Q: The target is a plasmid stabilization protein: MSKPLQVEVSALAAAQILAAEAWWRLNRPKAPNAIREELERASSLLATQPQIGTRARNVSLLGVRRLHLARIRYDVYYRVVAMPKQLEILAFWHTSRGINPPI

The starting antibody Fv, numbered sequentially along each chain, is: VH: QVQLVQSGAEVKKPGASVKVSCKASGYTFTSSNLHWVRQAPGQGLEWMGTINQNRGSTNYAQKFQGRVSMTRDTSTSTVYMELSSLRYEDTAVYYCARTAVKKWSDYAYINGVYLDYWGQGTLVTVSS VL: QSVLTQPASVSGSPGQSITISCTGTSSLMDIGFTVSWYQQHPGKAPKLMIYELKQRPSGVSSRFSGSKSGNTASLTISGLQAEDEADYYCFSLADNDKYVFGGGTKLTVL

Folding the sequences together gives this model.
């Protein structure tokens, strides 16, 4: 029986997700739940396969990985933390932004 | 029913320390973060810091770095805030407040950006 | 100078609508500016009234509504009643994991 990691979403990532959902509902009304759907899928995947993302070298924190969500054009920044062992989603960042997430 | 019950009022002298407790009930203690917020007489609300109730990790407002320590005891579902080197201007009501937690999926919780349940407050008076 | 700016006071008559603003610095747009609103009566702990910009907790009257335009969030109270007289605070993430309250707005019902 595999044991998926619990996934914790940081306050920064949560704020970014809320803003993205609001933008998506206004500007992409034919798929108003796309942000939620992609994040549910991504969090389930990362809970069991945290190595699937690429190493993020564009941020200050060590051990950060990034998973690209092509449908919505966002990257999920995350890491595995200890005590207890969990997956932490650190940022939710549109791929077209000219600056790196402030992590 | 979610409750946050704080320890009673305290009177301290300048230079002393105070430790305020906040006992949580009615939810899974390790699923949330807990904030400390103070309010000086006639003043607004001032955020002091946050403790992750699961990991015990903390983030403090810059103003309180070096003077504040937040801890938790998972066996008693209690969070503590200790403020040292007390000054007259530290006279305030100190509140604990829980970060709302939403279950996103079977594996994911969001630590929210809002405070859904508050303790009753603890008056700390600093006087000589 | 504060990260979140609120008017110091607002007033209205019973039955009217009033709006309390909460304006963040432009840097908050980079972290996805969102606020929650708290009502505080004298001697009481704050009570959550609006979260995630415009959501109401169970038990909060539909007379309370929230909105946002740019970096300004607004709390609107319709059908103003005497018990609405209180202090109102907005609250937001101000940095990666640092938070801030607005200075507070005293609502007087005349």
């Amino acid at each position: 029986m595999s044991k998926p990691l619990q996934v914790e979403v940081s306050a920064l990532a949560a704020a970014q997700i809320l803003a993205a959902e609001a933008w998506w509902r206004l500007n992409r009304p034919k798929a108003p739940n796309a942000i939620r759907e992609e994040l549910e899928r991504a969090s389930s995947l990362l809970a069991t396969q945290p190595q699937i993302g690429t190493r993020a070298r564009n941020v200050s924190l060590l051990g950060v990985r990034r998973l690209h969500l092509a449908r919505i054009r966002y990257d999920v920044y995350y890491r595995v933390v200890a005590m207890p062992k969990q997956l932490e989603i650190l940022a939710f960042w549109h791929t077209s932004r000219g600056i790196n997430p402030p992590i | 029913q979610v409750q946050l019950v704080q320890s009673g009022a305290e009177v301290k002298k300048p230079g002393a320390s105070v430790k305020v407790s906040c006992k949580a009930s009615g939810y899974t203690f390790t699923s949330s973060n807990l904030h400390w917020v103070r309010q000086a007489p006639g003043q607004g609300l001032e955020w002091m810091g946050t403790i992750n109730q699961n990991r015990g990790s903390t983030n403090y407002a810059q103003k309180f770095q070096g003077r504040v320590s937040m801890t938790r005891d998972t066996s008693t579902s209690t969070v503590y805030m200790e403020l040292s080197s007390l000054r007259y201007e530290d006279t305030a009501v100190y509140y604990c407040a829980r970060t709302a937690v939403k279950k996103w999926s079977d594996y994911a919780y969001i630590n929210g950006v809002y405070l859904d349940y508050w303790g009753q407050g603890t008056l700390v008076t600093v006087s000589s | 100078q504060s990260v979140l700016t609120q008017p110091a006071s607002v007033s209205g008559s019973p039955g009217q609508s009033i709006t309390i603003s909460c304006t963040g610095t432009s840097s908050l747009m980079d972290i996805g500016f969102t606020v929650s609103w708290y009502q505080q009566h004298p001697g009481k702990a704050p009570k959550l009234m609006i979260y995630e910009l415009k959501q109401r907790p169970s038990g909060v009257s539909s007379r309370f509504s929230g909105s946002k335009s740019g970096n300004t969030a607004s709390l609107t109270i319709s059908g103003l009643q005497a018990e609405d007289e209180a202090d109102y605070y907005c609250f937001s993430l101000a940095d990666n994991d640092k938070y801030v309250f607005g200075g507070g707005t005293k609502l007087t019902v005349l």

Where do they meet?

A: The heavy chain lies along the target's Val7–Val9 strand and the helix bearing Arg36 and Ser43, while the light chain covers the helix around target Leu12. All structures and binding outcomes here are computed, not measured.

Q: The starting design is our template. Heavy-chain Asn111 grazes target Glu8, Val9 and Ala14, and light-chain Tyr99 grazes target Ala11. Is Asn111Val with Tyr99Asp an upgrade?

A: No, it's a large predicted downgrade. No reliable pose emerges, so contacts cannot show which substitution is responsible.

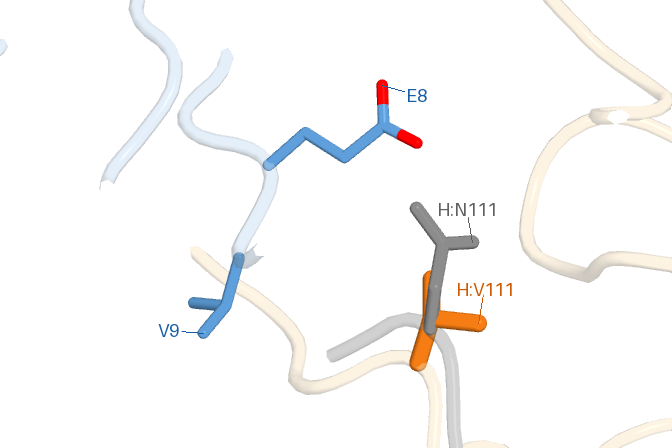
Heavy-chain Asn111Val, with the old side chain gray, the new one orange, and target Glu8 and Val9 blue. Each close-up shows one of several predicted models, with close polar atoms joined by dashes; the text follows the consensus of the predictions, so the two can differ.

Q: Heavy-chain Arg55 forms salt bridges with target Glu8 and Glu88, and light-chain Ile31 rests against target Leu12. How should Arg55His with Ile31Met rank?

A: Below the template in predicted binding. Histidine hydrogen-bonds to target Glu8, and methionine makes only faint contact. Losing the salt bridges probably hurts, since histidine is shorter and mostly neutral.

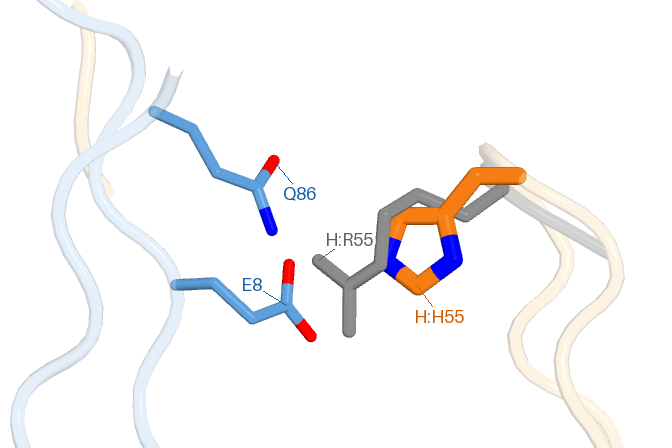
Heavy-chain Arg55His near target Glu8 and Gln86, with the old binder overlaid on the new pose.

Q: Should I prioritize heavy-chain Arg55Asn with Asn111Ile, replacing that bridging arginine and the asparagine skimming the target strand?

A: No, predicted binding falls. Both new residues touch the target only lightly, and heavy-chain Asn54 loses its hydrogen bond to target Gln86. Again, the acidic patch may miss its positive partner.

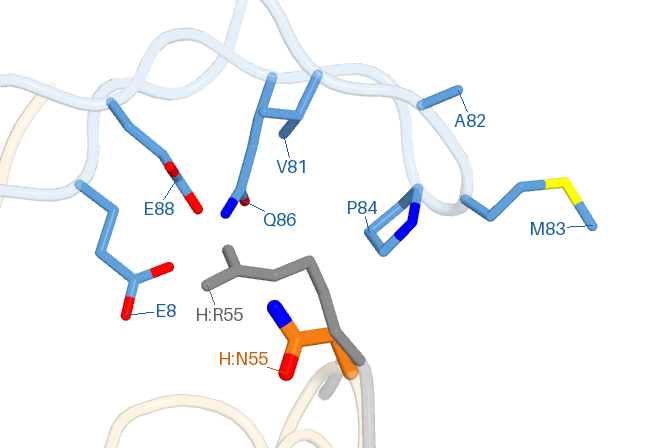
Heavy-chain Arg55Asn beside target Glu8, Pro84, Gln86 and Glu88.

Q: Heavy-chain Trp104 nestles against target Val9, Ile17, Arg36 and Leu39, and heavy-chain Ser105 hydrogen-bonds to target Ser43. Light-chain Thr34 and Tyr99 make slight contact. Are Trp104Lys, Ser105His, Thr34Trp and Tyr99Met together worth it?

A: Probably not; binding is predicted to fall. The pose moves, and of the new residues only the light-chain tryptophan holds a contact, at target Ala11. Lysine likely cannot replace a broad ring on that largely nonpolar patch.

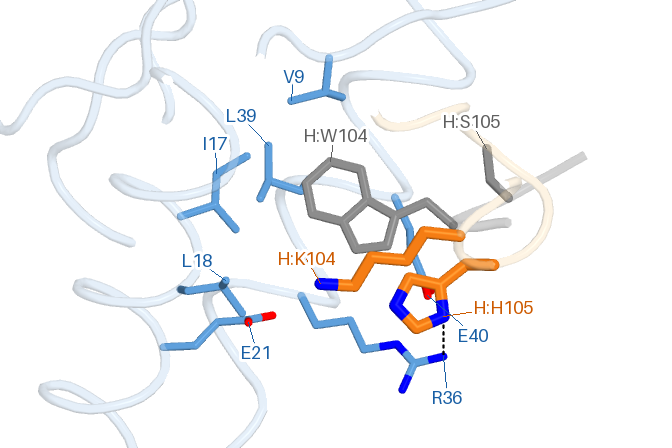
Heavy-chain Trp104Lys and Ser105His with target Val9, Ile17, Arg36 and Leu39.

Q: Heavy-chain Lys103 brushes target Arg36. Does Lys103Ala gain or lose affinity when paired with heavy-chain Ser105Thr, at the serine bonded to target Ser43?

A: Neither; predicted affinity is about the same, so the template stays. Threonine loses that hydrogen bond while heavy-chain Tyr107 gains one to target Ser44, perhaps an even trade.

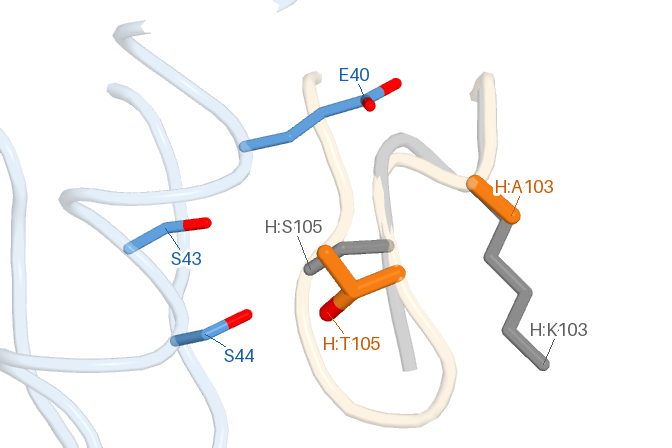
Heavy-chain Ser105Thr and Lys103Ala with target Glu40, Ser43 and Ser44.

Q: Heavy-chain Ala108 sits against target Val7, heavy-chain Tyr109 and Asn111 skim that strand, and light-chain Met29 has no lasting contact. Is combining Ala108Met, Tyr109Arg, Asn111Leu and Met29Pro an upgrade?

A: Yes, it's a predicted upgrade and becomes the template. Methionine reaches target Val7, Val9, Leu39 and Ser43. Arginine forms a salt bridge with target Glu8 and backbone hydrogen bonds with target Val7 and Val9. Leucine's backbone also bonds to that Val9, while proline stays clear. Strand pairing and fuller packing plausibly help, though no single substitution can be credited.

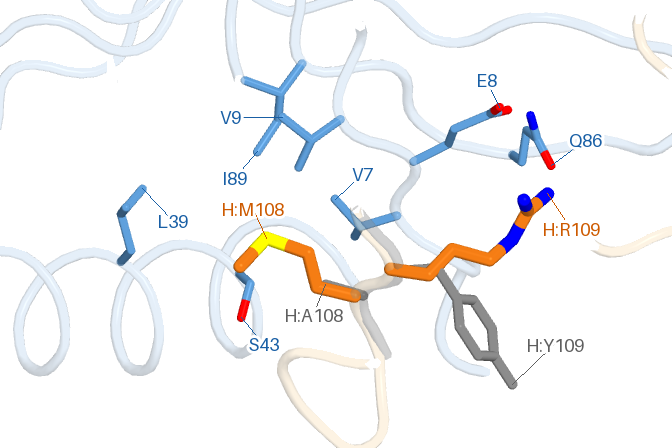
Heavy-chain Tyr109Arg and Ala108Met with target Val7, Glu8, Val9 and Leu39.

Q: Heavy-chain Trp104 covers target Ile17, Arg36 and Leu39, and heavy-chain Leu111 pairs with the strand. On the same chain, Gln53 and Ser105 contact little or nothing. How should Gln53Pro, Trp104Arg, Ser105Tyr and Leu111Arg together rank?

A: Far below the template in predicted binding, with no dependable pose. Putting charges in place of two hydrophobic contacts may contribute.

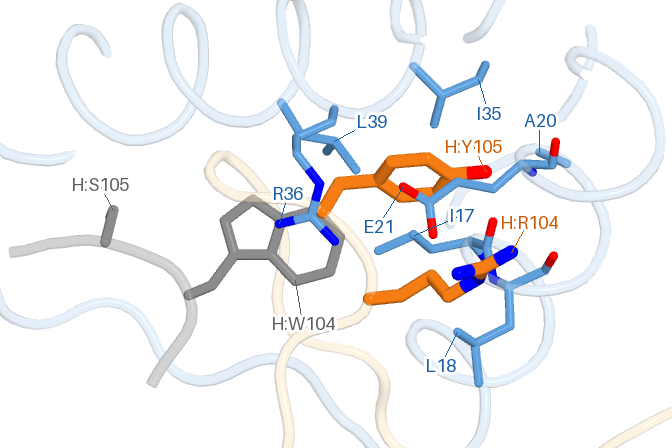
Heavy-chain Trp104Arg and Ser105Tyr overlaid on the earlier pose, near target Ile17, Arg36 and Leu39.

Q: Light-chain Phe33 lies against target Ala19 and Ala22, and light-chain Glu52 and Leu93 meet target Leu18 and Leu12, respectively. Heavy-chain Ser105 grazes target Ser43. Should I prioritize Phe33Ile, Glu52Tyr and Leu93Tyr with Ser105Asn?

A: No, predicted binding falls sharply. The tyrosines might crowd the helix, but the pose is too uncertain to tell.

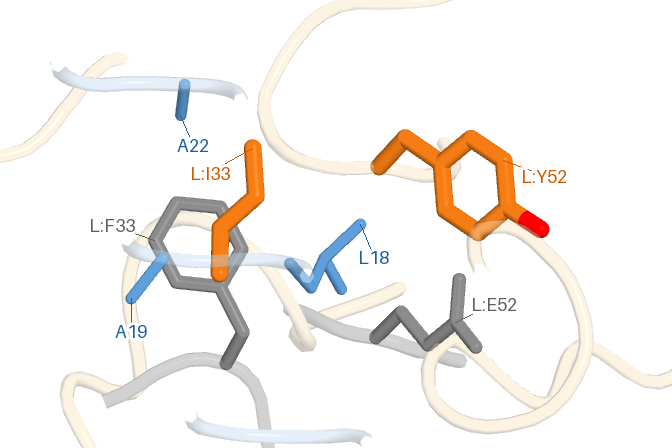
Light-chain Phe33Ile and Glu52Tyr with target Leu18, Ala19 and Ala22.

Q: Heavy-chain Tyr107 pairs with target Val7 and leans on target Ser44 and Ala47. Light-chain Asp97 brushes target Leu12. Is Tyr107Asn with Asp97Glu worth it?

A: Probably, yes. A gain in binding is predicted, and both enter the template. Asparagine keeps the pairing, hydrogen-bonds to target Leu5's backbone and meets target Gln6, while glutamate touches only lightly. The small amide may extend the grip along the strand.

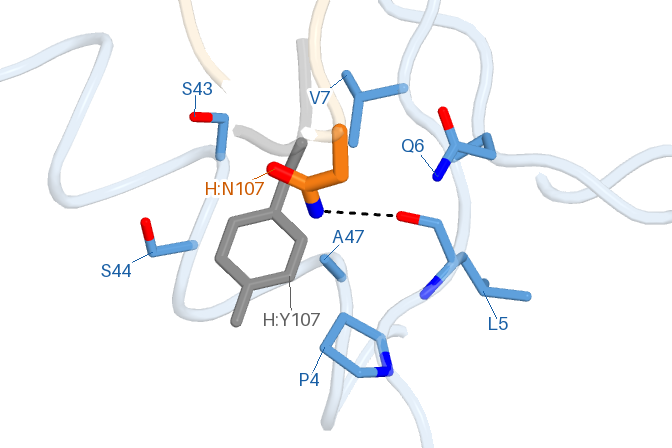
Heavy-chain Tyr107Asn with target Leu5, Gln6, Val7 and Ser44.

Q: Heavy-chain Arg55 now engages target Val81, Ala82 and Glu88, and heavy-chain Gly112 just reaches target Ala11. Does Arg55Val with Gly112Tyr gain or lose affinity?

A: It loses predicted affinity. Valine meets only target Pro84, and tyrosine finds no stable partner. The missing salt bridge is a likely cost, and heavy-chain Lys102 also nears the like-charged target Arg36.

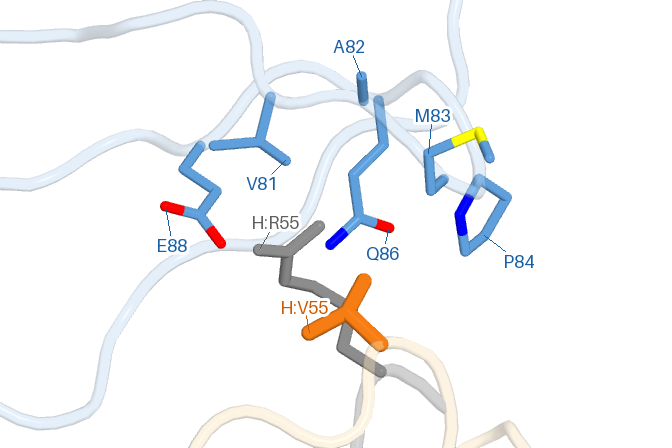
Heavy-chain Arg55Val with target Val81, Ala82, Pro84 and Glu88.

Q: Neither heavy-chain Ser105 nor light-chain Leu53 now contacts the target consistently. Is Ser105Lys with Leu53Val an upgrade?

A: Yes, a predicted upgrade, and this design becomes the template. Lysine lies along target Glu40, hydrogen-bonding to its backbone and to target Ser44. Valine stays out of contact, so lysine's longer reach is the likelier explanation.

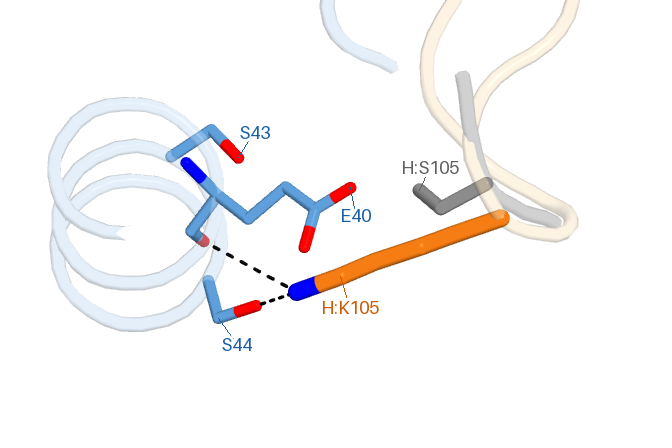
Heavy-chain Ser105Lys with target Glu40, Ser43 and Ser44.

Q: Heavy-chain Arg109 pairs with target Val7 and Val9, and light-chain Glu52 rests on target Leu18. How should Arg109Pro with Glu52Leu rank?

A: Far below the template in predicted binding. Leucine keeps the helix contact, but proline loses the strand and the binder shifts. Proline has no backbone NH to donate, which probably breaks the pairing.

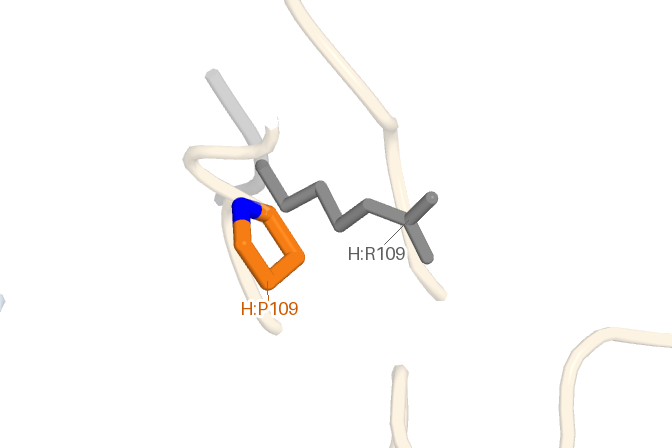
Heavy-chain Arg109Pro, with the old binder overlaid on the new pose and no target residue close enough to draw.

Q: Heavy-chain Lys105 holds target Glu40 and Ser44, while light-chain Leu93 skims target Ala11 and Ala15. Should I prioritize Lys105Arg with Leu93Phe?

A: No, predicted binding drops steeply. In an altered pose, arginine bridges to target Glu21 but presses against the positive target Arg36, and phenylalanine meets target Ala11 and Leu12. Heavy-chain Trp104 leaves target Arg36, Leu39 and Glu40. Either bulkier residue could drive the rearrangement.

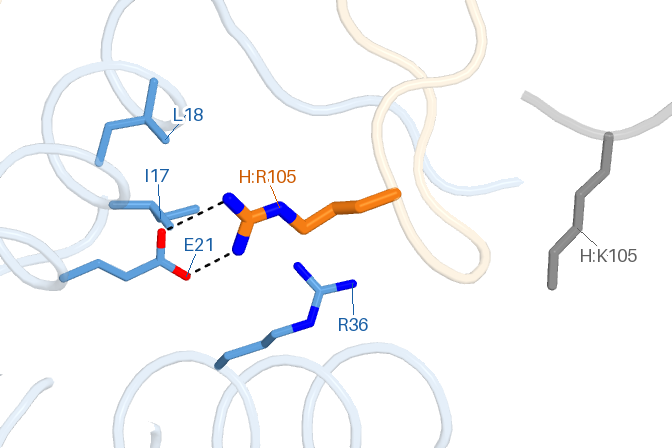
Heavy-chain Lys105Arg near target Glu21 and Arg36, with the old binder overlaid on the new pose.

Q: Heavy-chain Val113 sits against target Ala11, and light-chain Asp95 has no regular target partner. Is Val113Ala with Asp95Glu worth it?

A: Probably, yes. Binding is predicted to rise, and the template takes both. Neither new residue holds the target, so direct contacts don't explain it. The effect may be indirect: light-chain Asp30 gains packing with target Gln16 and a salt bridge with target Arg97.

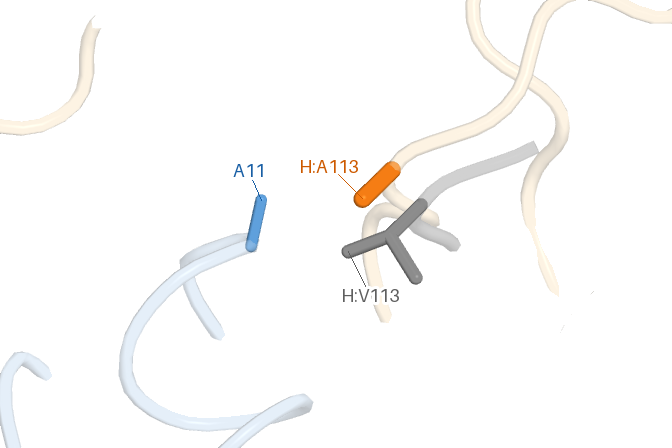
Heavy-chain Val113Ala beside target Ala11.

Q: Heavy-chain Leu111 lies over target Glu8 and Ser10 and pairs with target Val9. Light-chain Tyr99 grazes target Ala11. Does Leu111Ile with Tyr99Lys gain or lose affinity?

A: It's expected to lose affinity. Isoleucine keeps the pairing but trades target Ser10 for Ala11, and lysine remains marginal. Light-chain Asp30 loses both recently gained contacts, which may matter more.

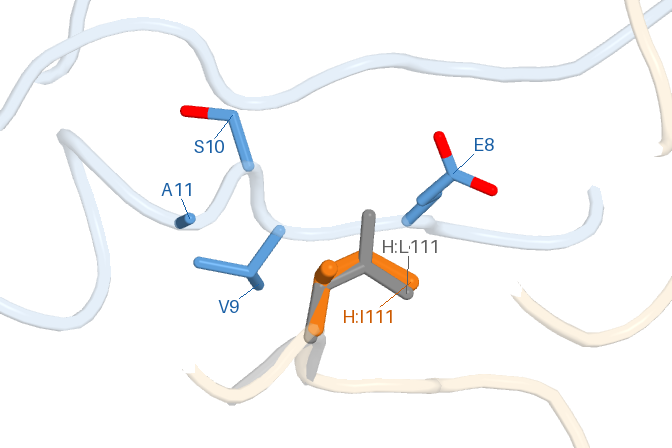
Heavy-chain Leu111Ile with target Glu8, Val9, Ser10 and Ala11.

Q: Heavy-chain Trp104 rests on target Arg36, Leu39 and Glu40. Is Trp104Tyr an upgrade when combined with heavy-chain Leu111Arg, at that strand-paired leucine?

A: No, it's a predicted downgrade. Tyrosine hydrogen-bonds to target Arg36 and Glu40 but loses target Leu39. Arginine bridges to target Glu8 but gives up the backbone pairing. The new polar contacts apparently don't repay those losses.

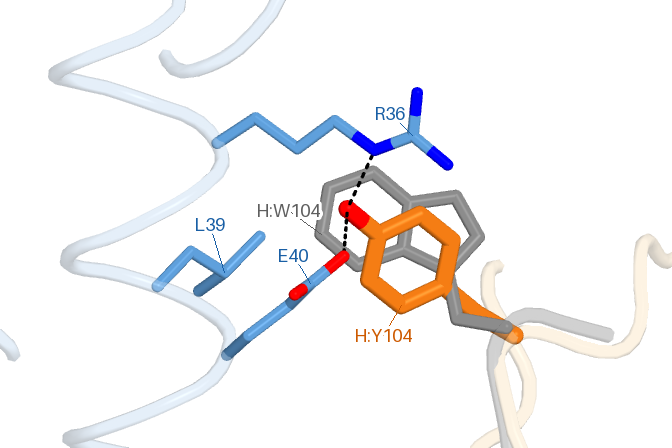
Heavy-chain Trp104Tyr with target Arg36, Leu39 and Glu40.

Q: Which design is best overall?

A: The one carrying heavy-chain Ser105Lys, Tyr107Asn, Ala108Met, Tyr109Arg, Asn111Leu and Val113Ala, with light-chain Met29Pro, Leu53Val, Asp95Glu and Asp97Glu. It has a confidently modelled interface and is predicted to bind far better than the start: VH: QVQLVQSGAEVKKPGASVKVSCKASGYTFTSSNLHWVRQAPGQGLEWMGTINQNRGSTNYAQKFQGRVSMTRDTSTSTVYMELSSLRYEDTAVYYCARTAVKKWKDNMRILGAYLDYWGQGTLVTVSS VL: QSVLTQPASVSGSPGQSITISCTGTSSLPDIGFTVSWYQQHPGKAPKLMIYEVKQRPSGVSSRFSGSKSGNTASLTISGLQAEDEADYYCFSLAENEKYVFGGGTKLTVL

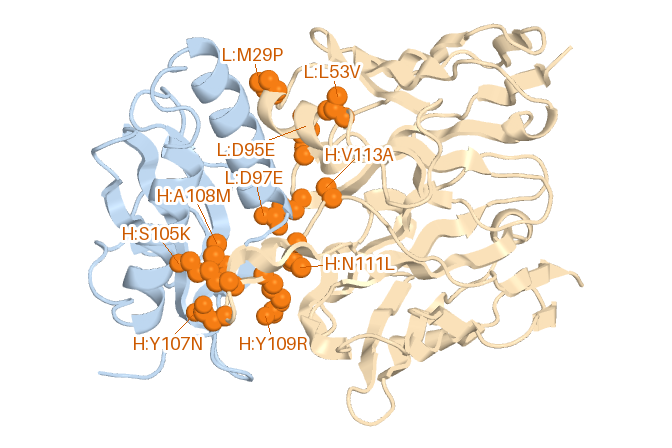
The final complex, with the target pale blue, the binder pale orange and side chains that differ from the start as orange spheres.

Q: What does this target want from a binder?

A: The predictions favor a loop that pairs with target Val7 and Val9 through the backbones of heavy-chain Asn107, Arg109 and Leu111. Around it, they favor large hydrophobic side chains at heavy-chain 104 and 108 against target Leu39, lysine at heavy-chain 105 reaching target Glu40 and Ser44, and arginine at heavy-chain 55 facing target Glu88. Light-chain Phe33, Glu52 and Leu93 supply packing along the target's Leu12–Ala22 helix, and the acidic light-chain Asp30 meets target Arg97.

They disfavor proline in the paired strand, neutral replacements at heavy-chain 55, and positive charge at heavy-chain 104. Designs with aromatics at light-chain 93, or without light-chain Tyr99, also fare worse. Every design changes several residues at once, so each of these preferences remains an inference.